Biochemist: The target is an actinomycete ArsR family transcriptional regulator, or possibly one domain of it: MSAAPPRGPDAPWSDPDCPVARTLDLVGDRWSLLVVRDAMDGAASFTEFQRRTGIARNILTDRLRKLLSHGLLAQRTAPSGRRQEYVLTDAGRALFPVILTLRQWGERHAFAPGEAHSVLVDRHGDPVPDFTPVGTDGAPLSTDTTRVQKTGQA

The starting binder is: NAFRKANRQFRQFVREARQEFRKDLQYVLKKYRKAGGKLTLADLRKLIRAARREFRRDMRFTREGHRRKMRRLRRAARNDDDDDD

Co-folded model of the target and the binder:
Amino acid sequence: MSAAPPRGPDAPWSDPDCPVARTLDLVGDRWSLLVVRDAMDGAASFTEFQRRTGIARNILTDRLRKLLSHGLLAQRTAPSGRRQEYVLTDAGRALFPVILTLRQWGERHAFAPGEAHSVLVDRHGDPVPDFTPVGTDGAPLSTDTTRVQKTGQA
Amino acid sequence: NAFRKANRQFRQFVREARQEFRKDLQYVLKKYRKAGGKLTLADLRKLIRAARREFRRDMRFTREGHRRKMRRLRRAARNDDDDDD
């Protein structure tokens, strides 16, 4: 039978009830989010991804194929007509807050004081502000003020 | 050494980018000739400009990648005791 089952508890997810685990099943390898980041920065061809990431050819080929199959990238023909390009889909673009918070965590925790790093700026040239999650009442959220609530069916 | 390897790789990547640009131009010119007059000279110029933009992008990514690699190598050396003197 060629019909695919619905995505749900019976799909081959590592932890089907956990959205974090499902996300990592899609992009949790060493390279996927870096490819997505580079696509956000304007990389589109295989060569551009290879130059930016330094990923071995066979690994990059596999990773691009998986990002296509997961619906995070789509292929198109480059404007001159010969080359193929990989561009973000809506789902791929929706990873921007993930890339942003990953960047902001790295800026705080993975650089020595005074060590130079890149800066993400808005269209006015201003640094993008730190993301701070807030509750419906506007109060800051943290691990101390949240919990995972399981449904009756995990 | 690691600096010499990085520079050889950079030069190879520049050669590859130029080769891809040449292939793009060959493709565009072949398409124009096969069109039998159905493509205007303005169409041809537009496609050549697109190929030039793609080449400039290849070069930008190649230079950025090389600059990052050189920074990493200099940081690992700490005292510039590798061959950059």

How does it sit?

Structural biologist: Two binder helices meet the target's loop at P79–R83 and its helical stretch around E48, R51 and R52. Acidic binder residues pair with several target arginines. All the structures and binding effects we discuss are computed, not measured.

Biochemist: Binder L44, in helix 2, makes no lasting target contact. Is L44F expected to increase affinity?

Structural biologist: No change is expected. Phenylalanine doesn't engage the target either.

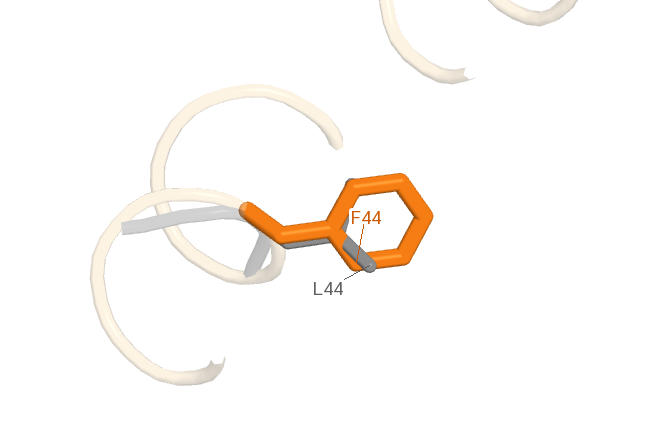
L44F, with the old side chain gray, the new one orange, and no target residue (blue in these close-ups) near enough to draw. In every panel, a dashed line is a polar contact in that particular model; the text counts only contacts that most of the models share.

Biochemist: F61, in helix 2, lies against target A43, E48 and R52. Is F61S likely to gain or lose affinity?

Structural biologist: Likely to gain a great deal, so it becomes the running best. Serine hydrogen-bonds to target E48 and R52. Binder R68 gains a salt bridge to target D38, while binder T62 loses its hydrogen bond to target R51. A small hydroxyl probably suits this charged patch better than a bulky ring.

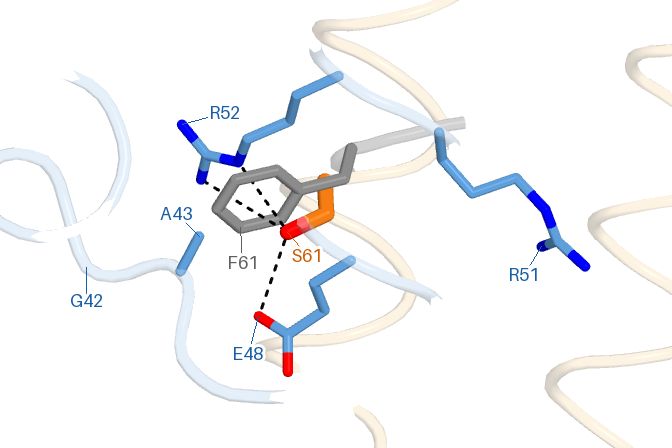
F61S with target G42, A43, E48, R51 and R52.

Biochemist: Neighboring T62 now only grazes target R51. Does T62V bind more tightly?

Structural biologist: No, predicted binding is weaker. Valine rests against that arginine but lacks a hydroxyl, which may matter beside a charged group.

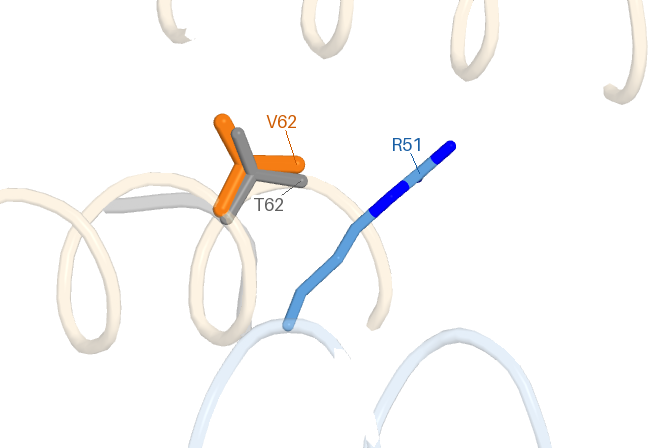
T62V with target R51.

Biochemist: In helix 1, F13 leans on target R51, while Y27 covers target G81 and R82 and hydrogen-bonds to the glycine's backbone. Which way does affinity move with F13Q/Y27F?

Structural biologist: Downward, in the prediction. Both replacements keep their neighbors, but position 27's hydrogen bond goes, as do the links from binder S61 to target E48 and binder R68 to target D38. This pair alone can't assign blame.

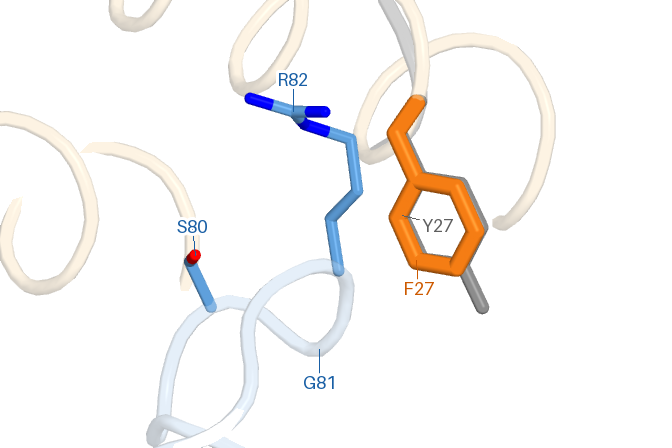
Y27F with target S80, G81 and R82.

Biochemist: How would you describe the impact of Y27F alone, removing the hydroxyl that reaches target G81?

Structural biologist: Negligible, most likely. The ring still covers target G81 and R82, so the hydrogen bond looks dispensable.

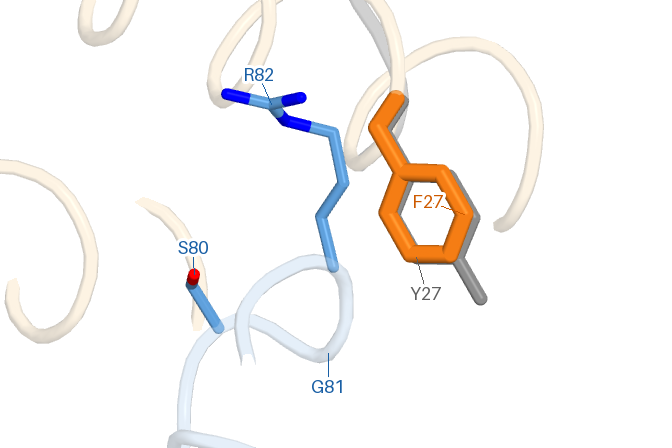
Y27F with target S80, G81 and R82.

Biochemist: N7, in helix 1, has no regular target partner. Any binding benefit from N7R?

Structural biologist: No predicted benefit or harm. Arginine finds no partner either, though binder T62 regains its hydrogen bond to target R51.

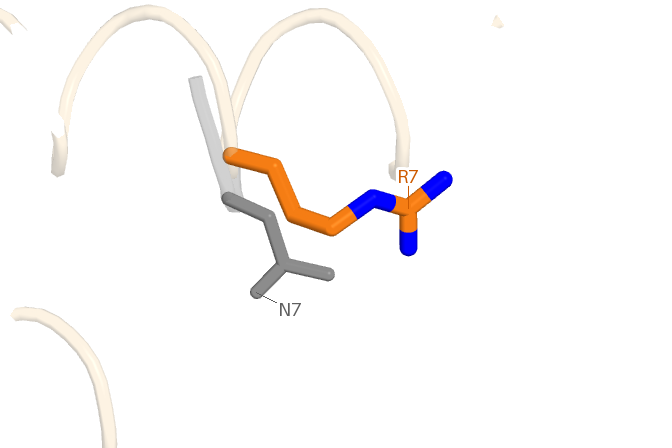
N7R, with no target residue near enough to draw.

Biochemist: R8 next door is similarly unengaged. Is R8A expected to increase affinity?

Structural biologist: No change is expected. Alanine stays clear of the target, and the same T62 bond reappears without evident benefit.

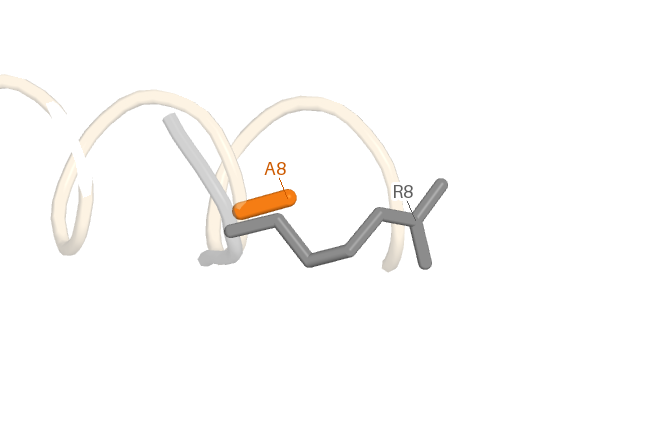
R8A, with no target residue near enough to draw.

Biochemist: Take F13Q alone, replacing the ring against target R51. A likely gain or loss?

Structural biologist: A likely loss of affinity. Glutamine still touches the arginine, but binder S61 again lets go of its hydrogen bond to target E48, and binder R68 of its salt bridge to target D38. An aromatic face probably supports arginine better, and this mutation could explain the earlier pair's decline.

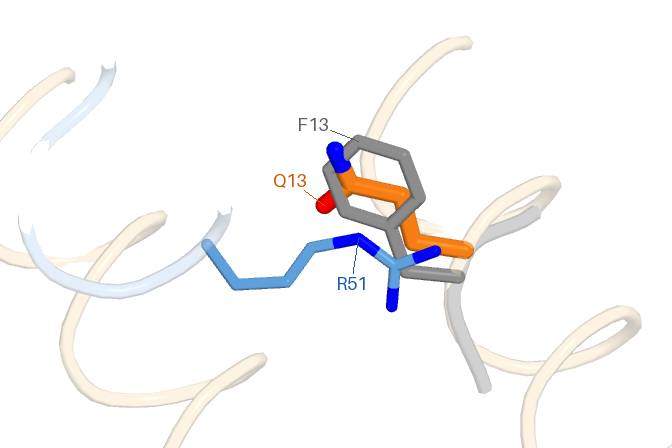
F13Q with target R51.

Biochemist: In helix 2, D58 forms a salt bridge with target R83 but sits near target E48, another acid. E64 rests against target R52. Does D58L/E64I bind more tightly than the running best?

Structural biologist: Yes, it is predicted to, and both mutations join F61S in the running best. Leucine nestles against target T47, E48 and R51, and isoleucine stays against target R52. Binder E54 now pairs with target R83, and binder R60 with target D41. Less repulsion and more nonpolar contact plausibly help, though neither mutation can be credited separately.

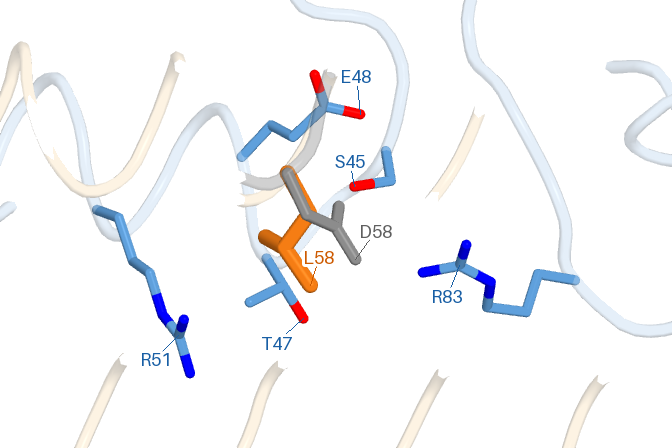
D58L with target S45, T47, E48, R51 and R83.

Biochemist: E16, in helix 1, pairs with target R51, and Y27 still covers the target loop. Where does affinity go with E16K/Y27W?

Structural biologist: Sharply downward, as modelled. Lysine loses the salt bridge and meets target T47, with a like charge nearby. Tryptophan still covers target G81 and R82, without the hydrogen bond. Charge reversal is a plausible culprit, but the larger ring may contribute.

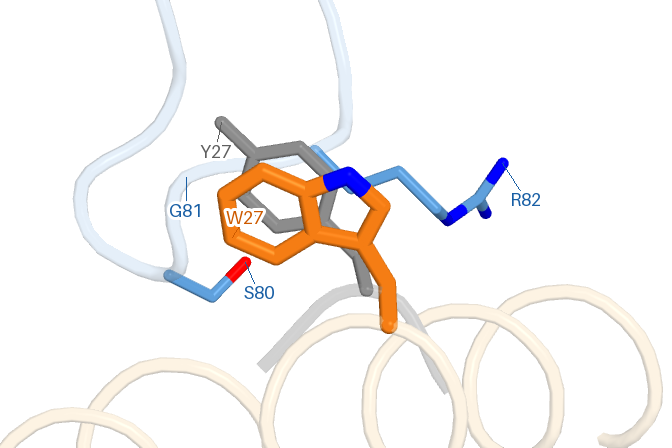
Y27W with target S80, G81 and R82.

Biochemist: What is the impact of Y27F/D43K, combining the ring over target G81 and R82 with a helix 2 position that has no stable contact?

Structural biologist: Probably negligible. Phenylalanine keeps the ring contacts, and lysine stays off the target, which would explain why this charge reversal is tolerated.

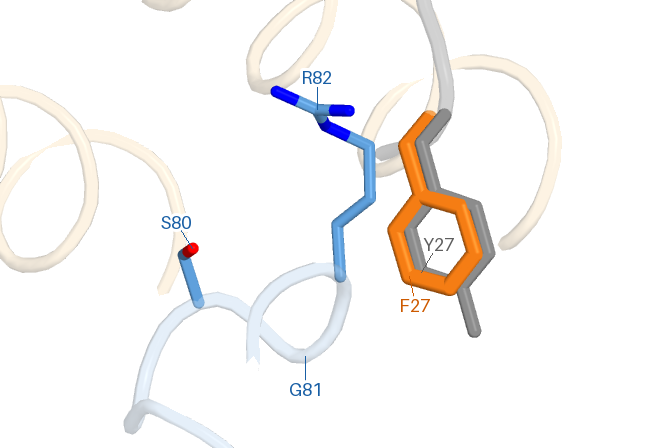
Y27F with target S80, G81 and R82.

Biochemist: Any benefit from Y27N, putting an amide where the ring meets target G81 and R82?

Structural biologist: None; it's a severe predicted liability. The binder can't be placed reliably, so new contacts are unknown. Asparagine probably lacks the reach and flat surface that tyrosine and phenylalanine offer this loop.

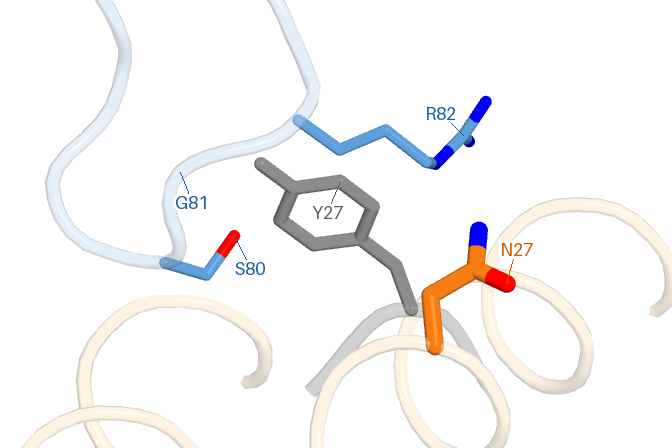
Y27N, laid onto the earlier pose, with target S80, G81 and R82.

Biochemist: E16Q/Y27L changes the acid paired with target R51 and that same ring. Is affinity expected to increase?

Structural biologist: No, a large decrease is expected, with no trustworthy binding arrangement. Leucine may be a poor substitute for a ring, but the lost charge could also be responsible.

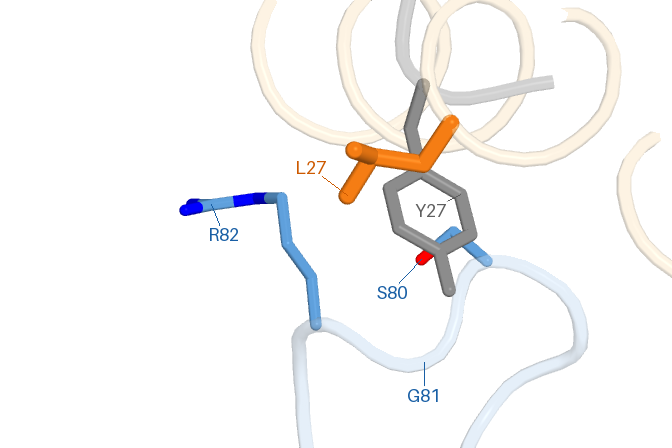
Y27L with target S80, G81 and R82.

Biochemist: Consider Y27F alone on the current running best, where tyrosine still bonds to target G81. Gain or loss?

Structural biologist: Likely neither; affinity probably holds. Phenylalanine again covers target G81 and R82, suggesting the ring matters more than its hydroxyl.

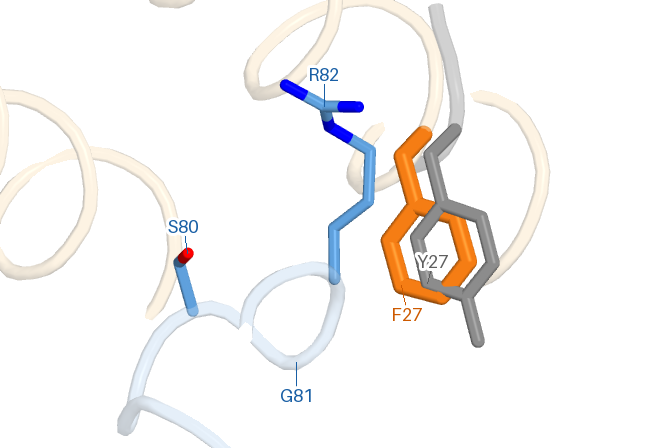
Y27F with target S80, G81 and R82.

Biochemist: In helix 2, R57 forms salt bridges with target E48 and E85, and I64 lies against target R52. Does R57L/I64D bind more tightly?

Structural biologist: No, predicted binding is far weaker. Leucine only brushes target G42 and E48. Aspartate pairs with target R52 but approaches acidic target D41, and binder E54, S61 and R68 each lose a polar link. Lost charge pairing and new repulsion could both contribute.

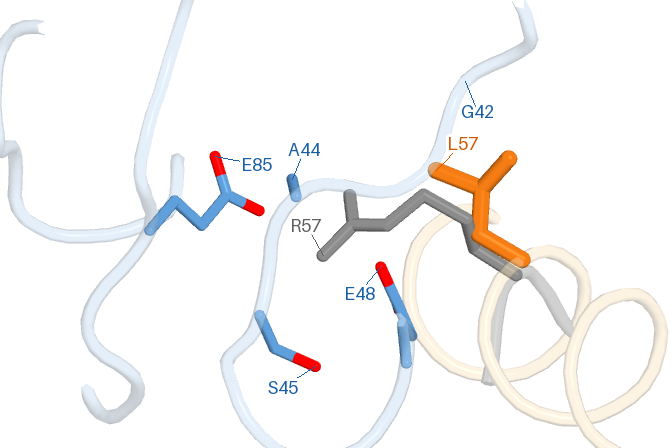
R57L with target G42, A44, S45, E48 and E85.

Biochemist: Also in helix 2, E54 hydrogen-bonds to target S80 and pairs with target R83, near acidic target E85. R75 pairs with target E115. Which way does E54D/R75Y move affinity?

Structural biologist: It stays about level in the prediction. Aspartate keeps a hydrogen bond to target S80 but loses the salt bridge, and tyrosine hardly reaches target E115. Binder E20 picks up target R83, perhaps compensating.

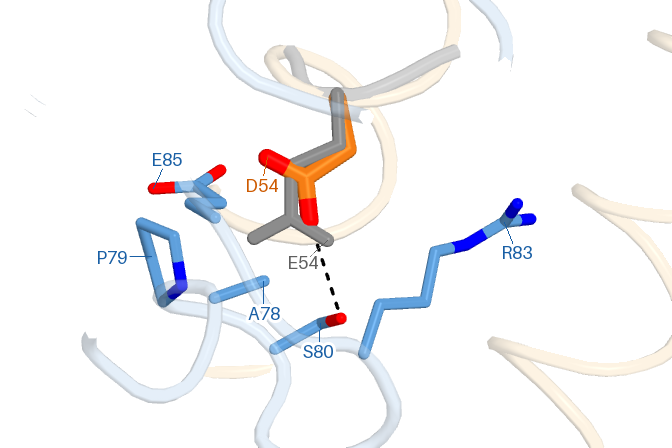
E54D with target A78, P79, S80, R83 and E85.

Biochemist: R68, in helix 2, pairs with target D38 and bonds to target R52's backbone, close to target R37. What is the impact of R68Q?

Structural biologist: Negligible, most likely. Glutamine just skims target R52. Relief of repulsion from target R37 may offset the lost bonds.

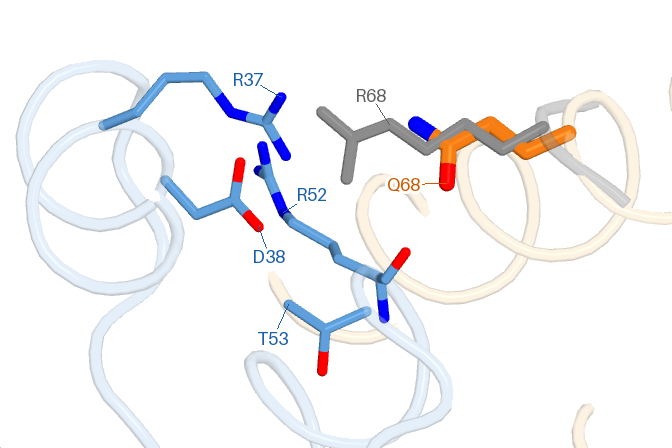
R68Q with target R37, D38, R52 and T53.

Biochemist: Y27 covers target G81 and R82, and S61 bonds to target E48 and R52. Any benefit from Y27E/S61D?

Structural biologist: None; the predicted loss is large, and the binder's placement becomes uncertain. The ring is gone and an acid would sit beside target E48, so either mutation could be at fault.

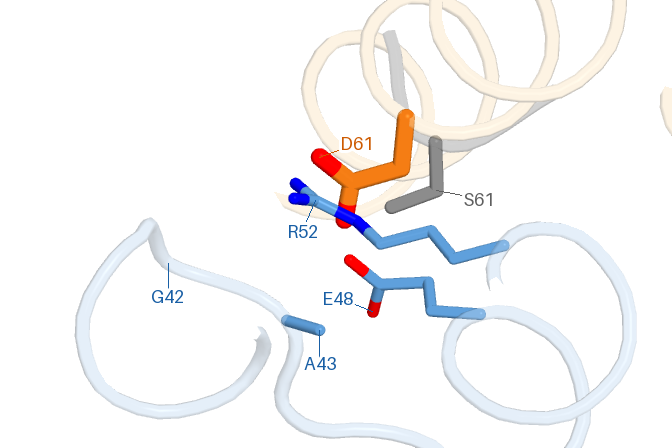
S61D, laid onto the earlier pose, with target G42, A43, E48 and R52.

Biochemist: In helix 1, D24 pairs with target R82 and R83, while V28 lightly touches target S80. Is D24E/V28K expected to increase affinity?

Structural biologist: No, a steep decrease is expected, leaving no dependable contacts to explain it. A longer acid might fit poorly, or lysine might crowd the positively charged loop.

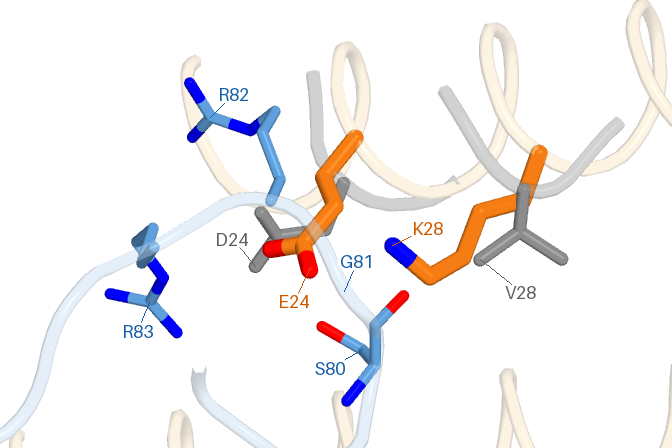
D24E/V28K, laid onto the earlier pose, with target S80, G81, R82 and R83.

Biochemist: Which design comes out best overall?

Structural biologist: F61S/D58L/E64I, predicted to bind far better than the start, with a confidently modelled interface: NAFRKANRQFRQFVREARQEFRKDLQYVLKKYRKAGGKLTLADLRKLIRAARREFRRLMRSTRIGHRRKMRRLRRAARNDDDDDD

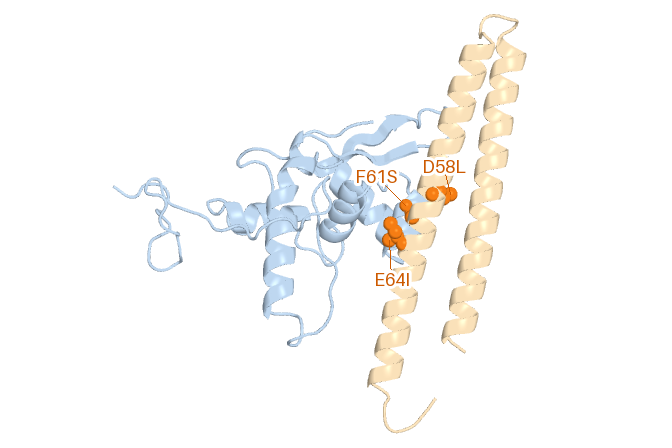
The final complex, with the target pale blue, the binder pale orange and the changed side chains as orange spheres.

Biochemist: So what does this target want from a binder?

Structural biologist: Around target E48, R51 and R52, the predictions favor a small hydroxyl at binder position 61, phenylalanine at 13, threonine at 62, and nonpolar side chains at 58 and 64, judged as a pair. Over target G81 and R82, they favor tyrosine or phenylalanine at binder position 27.

They also support keeping binder E16 and D24 against target arginines and binder R57 against target glutamates, although that evidence comes only from paired mutations. Binder positions 7, 8, 43, 44 and 68 tolerate the replacements tried, as do 54 and 75 together.

The clearest things to avoid are a bulky ring at 61, a polar amide replacing the ring at 13 or 27, and valine at 62. More tentatively, avoid placing acids beside target E48 or D41.